# Varying a minibinder against an Artemia PIN domain-containing protein

The target is a PIN domain-containing protein from Artemia franciscana: MDLLALDIVFDTNILLKHHLQGLWKLREMAERTVVKMTFLIPQIVLTELHHFSDPELEVFARKARKYIQVLENKGTGLVIETPQDAEQANSLFESKLNDDEILKCCLLMKQRGKDVVLFSDDHMLLIKARIYSLKAFQRRTLP

The starting binder is: MSPAARRYVRRNVRLARRALEEARERGEFKDPDGDEEPSEEEIEFLLDIAEQIAEHIYEQYFAR

Modelled complex:
Amino acid sequence: MDLLALDIVFDTNILLKHHLQGLWKLREMAERTVVKMTFLIPQIVLTELHHFSDPELEVFARKARKYIQVLENKGTGLVIETPQDAEQANSLFESKLNDDEILKCCLLMKQRGKDVVLFSDDHMLLIKARIYSLKAFQRRTLP
Amino acid sequence: MSPAARRYVRRNVRLARRALEEARERGEFKDPDGDEEPSEEEIEFLLDIAEQIAEHIYEQYFAR
Repeated sequence: MDLLALDIVFDTNILLKHHLQGLWKLREMAERTVVKMTFLIPQIVLTELHHFSDPELEVFARKARKYIQVLENKGTGLVIETPQDAEQANSLFESKLNDDEILKCCLLMKQRGKDVVLFSDDHMLLIKARIYSLKAFQRRTLP
Repeated sequence: MSPAARRYVRRNVRLARRALEEARERGEFKDPDGDEEPSEEEIEFLLDIAEQIAEHIYEQYFAR
């Protein structure tokens, strides 16, 4: 397999609306290039998708969970962080914060030599990613 | 950004827009619960993600 590989992690809020379906279409288009993209779902993101109390957000979270399952069953392109990897990632530094668990998921893969990028619109998570030299993208401000 | 990088990114964003528009026309964003189509704001957000991914790919794998 001569494809270049990129792992992409999305913050929970990115997955809530119809964005995962759109992002998957973009990935399908990219399969025609030399770069293989894999969506990596941290365990904490799955946990957050199960615990929205706002009824409108819960509807979107349920749809995201179902779509994640469909995509995982394809066996390529989407990978859920294993419990074993989550435990290893959690040993990187002490923190119970959900943002830090997302960050640790990314950092473990980076330590394993993967090209990993994070998408988030959470200002604090983006600052933390920069501190740990993790490539992170945010929504660009429009004029 | 170099002219070559700009061409690469613009081409990929244009292809991404086409792919998203075709998916919307086919109803591929709907699910059994009668879901809404993505708004234009959501489409522009997805294209911003596509743009940033294309920039990263060019810098990491095609630029020197």

All structures and outcomes here are computed predictions, not measurements.

## A16T/E36S/E42I/L46T

The starting binder is our first reference. Its A16 touches target M29, E36 grazes H18, E42 meets H19, and L46 covers G22 and L23. Do these substitutions weaken the predicted interaction?

No, it is essentially unaffected. T46 contacts target G22 and L26, while the other three contribute little. A smaller residue seems acceptable at 46.

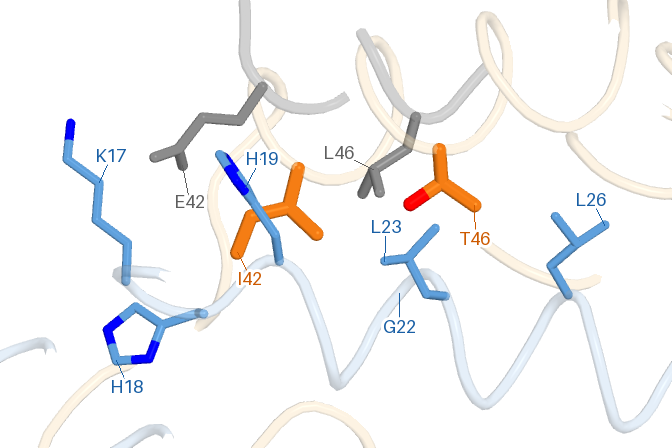
L46T and E42I near target H19, G22 and L26, with old side chains gray, new ones orange and target residues blue. In every panel, a dashed line is a polar contact in that particular model; the text goes by what most predictions agree on, which may be fewer bonds.

## N12Q/E55M

Binder N12 brushes target M29, and E55 forms a salt bridge with R140. True or false: this variant changes predicted binding very little.

True. Q12 still brushes M29, and M55 only skims R140. The bridge may be dispensable because binder E51 also pairs with that arginine.

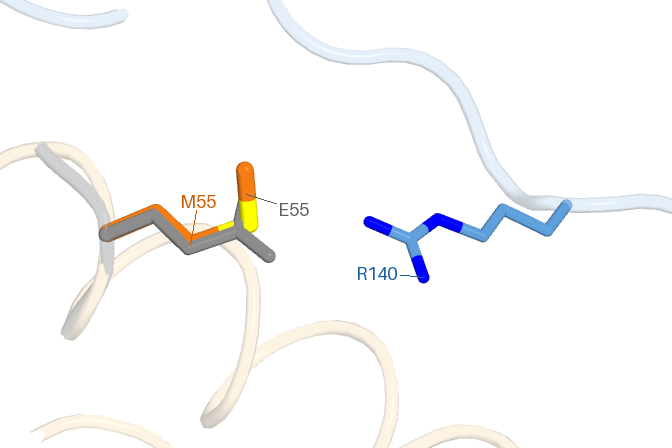
E55M beside target R140.

## D33V/F45A/D48Q/I53E

Binder D33 grazes target K63, and D48 grazes Q138 to R140. F45 contacts I14, H19 and R139, while I53 nestles against I8, M37 and F119. True or false: the variant is predicted to bind less tightly than the reference.

True, far less tightly, and no reliable complex emerges. Burying E53's charge among hydrophobic residues is a plausible cause, though not an isolated one.

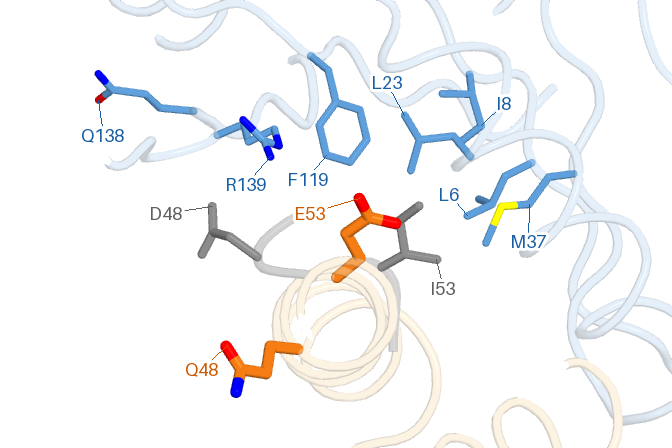
I53E and D48Q near target I8, M37, F119 and R139.

## L20G/E28Y/H56W/Y61M

Binder L20 touches target L26, and E28 pairs with K25. H56 lies against L6, V117 and F137, Y61 against L4, and both hydrogen-bond to D115. Suppose you might order this variant: is its predicted binding better or worse?

Much worse, with no dependable placement on the target. Tryptophan may crowd the site at 56, and glycine may loosen the first helix.

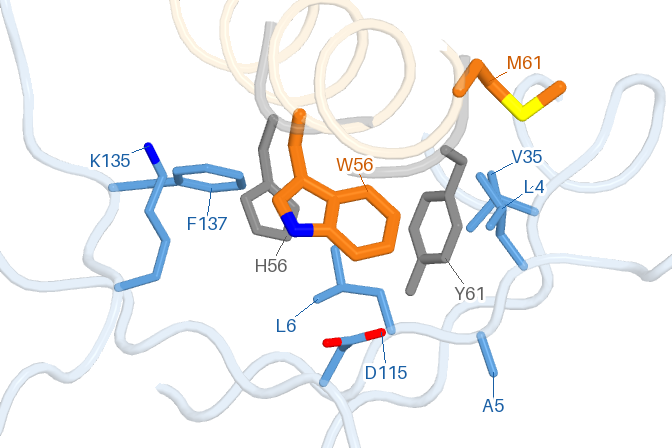
H56W and Y61M near target L4, L6, D115 and F137.

## F29I/D31Q/E36Y/I49R

Binder F29 rests on target Q21 and G22, D31 pairs with K63, E36 grazes H18, and I49 contacts L23 and F119. If you introduce these substitutions, does predicted binding go down?

Yes, steeply, and the binder's position becomes uncertain. A charged arginine at 49 probably suits its oily surroundings poorly, although the loop changes could contribute.

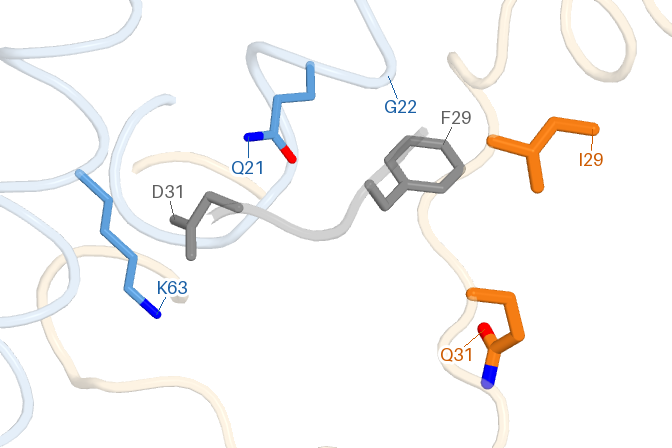
D31Q and F29I, overlaid on the reference pose, near target Q21, G22 and K63.

## L20S/A23Q/F45I/L46Y

Binder L20 and A23 touch target L26 and K25, while F45 and L46 cover the patch around H19 and L23. How would this variant change the modelled interaction?

It would weaken it. The binder shifts: S20 loses contact, Q23 grazes target Q21 and G22, I45 keeps only R139, and Y46 moves onto H18, H19 and L20. Tyrosine may be too large to sit where leucine did.

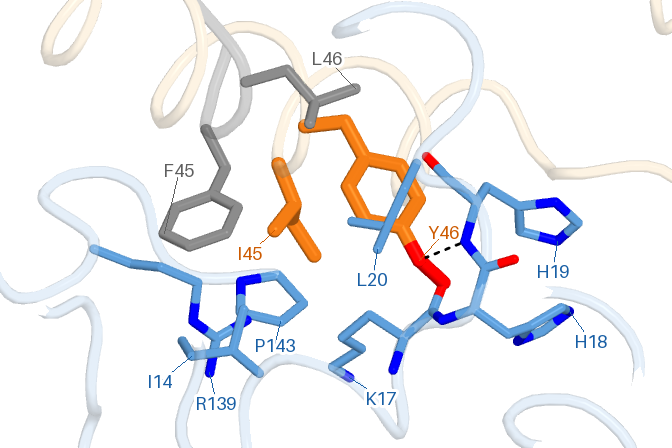
L46Y and F45I near target H18, H19, L20 and R139.

## L15E/L20K/E36R/F45Q

Binder L15 and E36 lightly touch target M29 and H18, L20 contacts L26, and F45 spans I14, H19 and R139. Does the variant weaken the predicted interaction?

Yes, greatly. The binder shifts, and although E15 gains a salt bridge to target R32, K20 and R36 make no lasting contact and Q45 keeps only R139. The new bridge apparently cannot offset the lost packing.

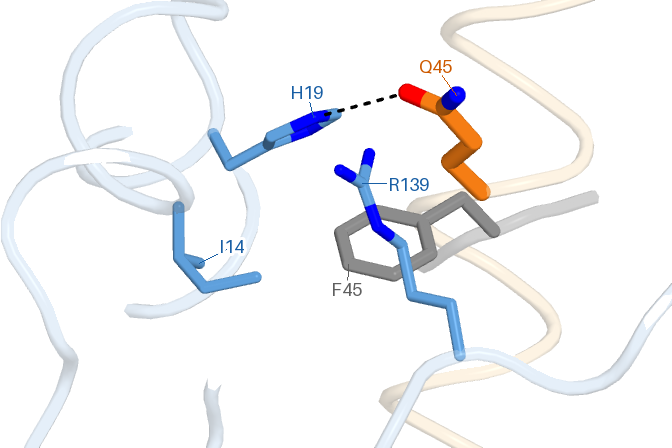
F45Q near target I14, H19 and R139.

## I49F/E51D/I57L/Y61F

Binder I49 contacts target L23 and F119, E51 pairs with R140, and I57 touches V35. Y61 rests on L4 and hydrogen-bonds to D115 and the A5 backbone. True or false: predicted binding changes very little.

True. F49 additionally reaches target I8, F10 and L26, D51 and L57 keep their partners, and F61 loses its hydrogen bonds. Preserving each side chain's general character seems sufficient, though gains and losses might cancel.

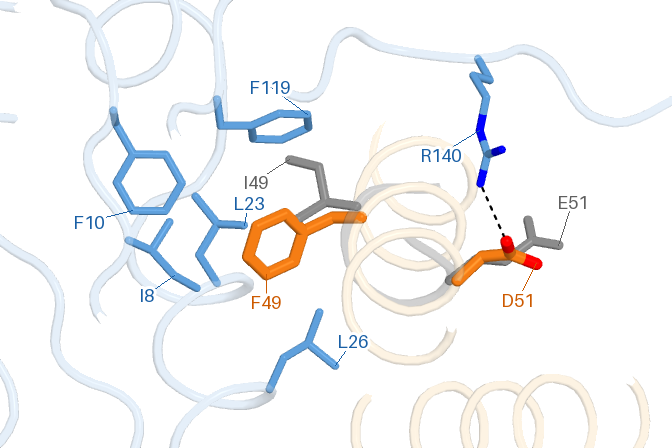
I49F and E51D near target F10, L23, F119 and R140.

## F45E/L46N

Binder F45 lies against target I14, H19 and R139, and L46 against G22 and L23. True or false: this variant is predicted to bind less tightly.

False; it is predicted to bind more tightly and becomes the reference. Both new residues hydrogen-bond to target H19, and E45 forms a salt bridge with R139. Glutamate likely complements this histidine and arginine in a way the uncharged residues tried at 45 cannot.

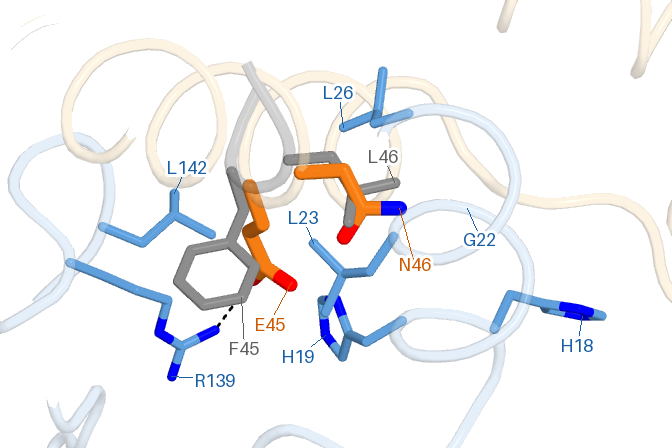
L46N and F45E near target H19, L23 and R139.

## E37K/E41R/E42Q/E44S

Binder E37 grazes target H18, E42 now contacts K17 and H18, and E41 and E44 have no stable partners. Would you be ordering a better or worse binder?

Neither; predicted binding is about the same, so the reference stays. Q42 contacts target H19, K37 skims it, and R41 and S44 remain free. These mostly peripheral positions appear tolerant of charge changes.

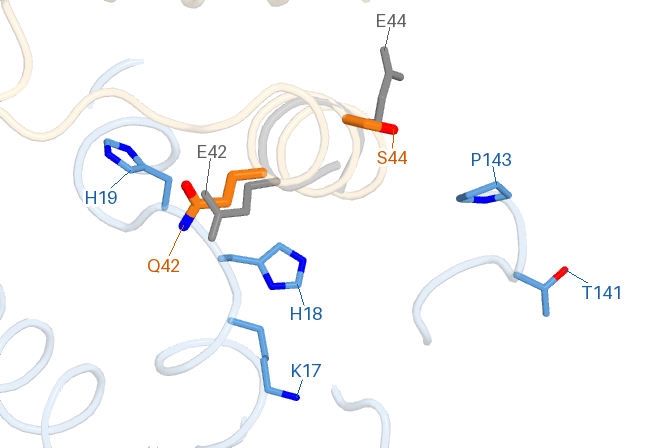
E42Q and E44S near target K17, H18 and H19.

## P38M/N46V

Binder P38 touches target H18, while N46 hydrogen-bonds to H19 and contacts G22 and L23. If you introduce this pair, does predicted binding fall?

No, it rises, and this becomes the reference. M38 spans target H18 and G22, and V46 fits against H19, G22, L23 and L26. Compact hydrophobic packing may outweigh asparagine's hydrogen bond, but methionine could share the credit.

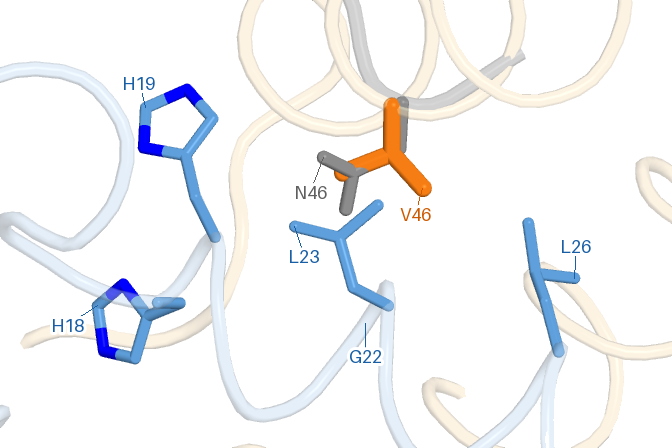
N46V near target H19, G22, L23 and L26.

## L15F/R26K/E42L/E55L

Binder L15 brushes target M29, R26 sits near the similarly charged K25, E42 now hydrogen-bonds to H18, and E55 pairs with R140. How would the modelled interaction change?

It would weaken. F15 settles on target M29, but K26 and L55 disengage and L42 keeps only H19. Losing the H18 hydrogen bonds may matter here, although earlier references tolerated isoleucine and glutamine at 42.

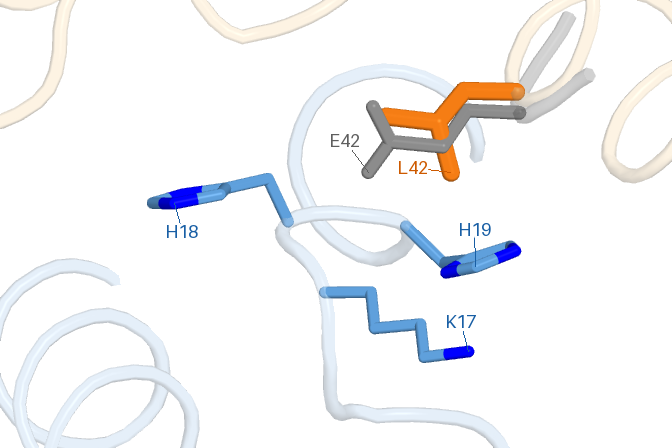
E42L near target K17, H18 and H19.

## N12F/P32H/D48S/Y61Q

Binder N12 and P32 lack stable contacts. D48 touches target R139 and hydrogen-bonds to the R140 backbone, while Y61 engages L4, A5 and D115. Does this variant weaken the predicted interaction?

No, it tightens, giving a new reference. F12 covers target L26, M29 and A30, S48 keeps the backbone bond, H32 stays free, and Q61 loses its hydrogen bonds. The added hydrophobic contact at 12 is the likeliest explanation, though it is never tested alone.

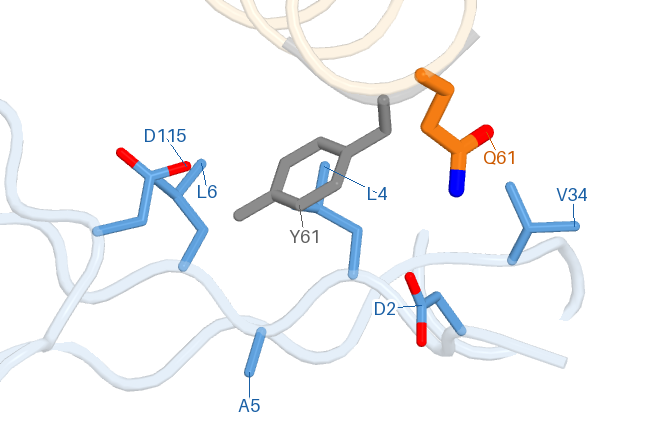
Y61Q near target D2, L4, V34 and D115.

## F29N/I49E

Binder F29 rests on target Q21 and G22, and I49 contacts F10, L23, F119 and R139. True or false: predicted binding changes very little.

False; it deteriorates sharply. N29 only skims target Q21 and K25, and E49 hydrogen-bonds to H19 but leaves F10 and L23. Position 49 probably needs a hydrophobic residue, though both charged replacements coincide with losing F29.

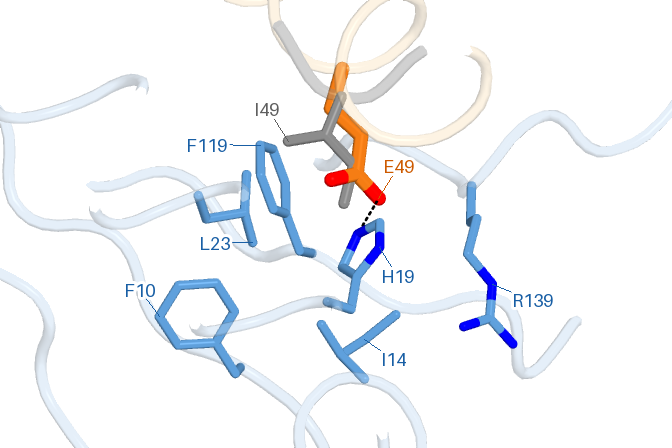
I49E near target F10, H19, L23 and F119.

## A16F/E37H

Binder A16 lightly touches target L26 and M29, and E37 grazes H18. True or false: this variant is predicted to bind less tightly.

True, by a wide margin. Yet F16 contacts target K25, L26 and M29, and H37 hydrogen-bonds to H19. These gains do not explain the drop. Binder F12 loses target A30, and binder A19 loses K25 and M29, so the larger ring may displace its neighbors.

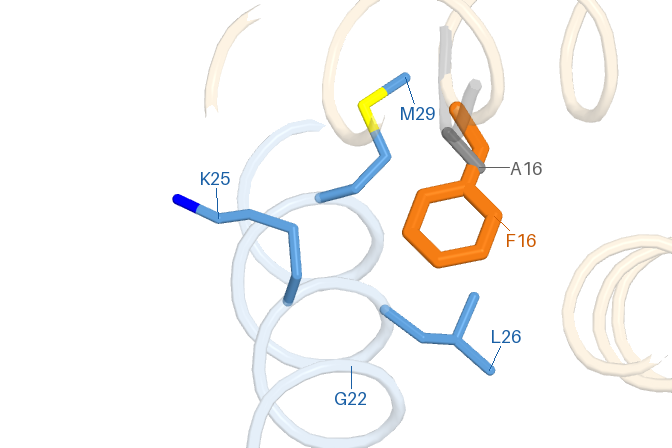
A16F near target K25, L26 and M29.

## A23W/E44Y/V46Y/R64T

Binder A23 touches target K25, E44 grazes L142, V46 contacts H19, G22 and L23, and R64 is free. As a candidate to order, is this better or worse?

Much worse in predicted binding. W23 spreads over target Q21, G22 and K25, Y44 reaches T141 and L142, Y46 reaches H18 and L26, and T64 stays free. Binder F12 loses target L26, suggesting that the added bulk disturbs the fit.

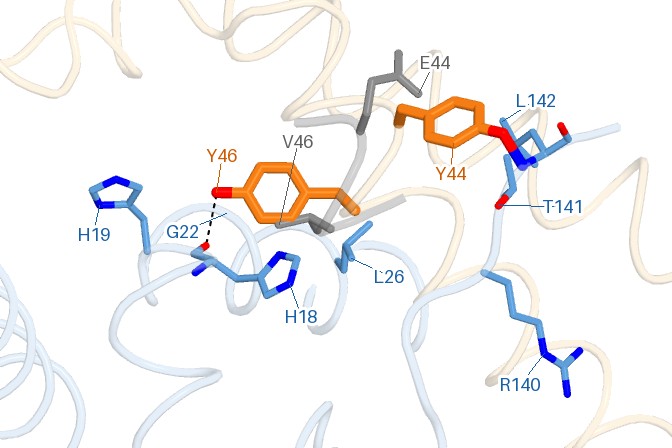
V46Y and E44Y near target H18, G22, T141 and L142.

## The resulting design

The best design carries N12F/P32H/P38M/F45E/L46V/D48S/Y61Q and is predicted to bind far better than the start, with a confidently modelled interface: MSPAARRYVRRFVRLARRALEEARERGEFKDHDGDEEMSEEEIEEVLSIAEQIAEHIYEQQFAR

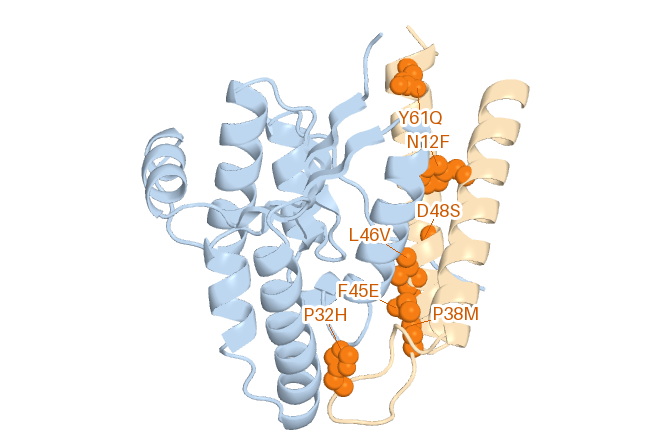
The whole final complex, with the target pale blue, the binder pale orange and substituted side chains as orange spheres.

## What this target wants

The predictions favor a hydrophobic center, with binder I49 and I53 against target I8, F10, L23, M37 and F119. Beside it, they favor compact V46 and M38 near target G22, and F12 over L26, M29 and A30. Binder F29 and H56 are worth retaining, although neither is tested alone.

Around the edges, they favor matched polar partners: binder E45 with target H19 and R139, E42 with H18, and an acid at 51 with R140. The salt bridge at 55 and the hydrogen bonds at 61 appear dispensable.

Since substitutions come in groups, the cautions are inferences. The predictions disfavor charges at binder 49 and 53, tyrosine at 46, larger residues at 23, phenylalanine at 16, and giving up leucine at 20. Extra contacts seem to help only when they preserve the surrounding fit.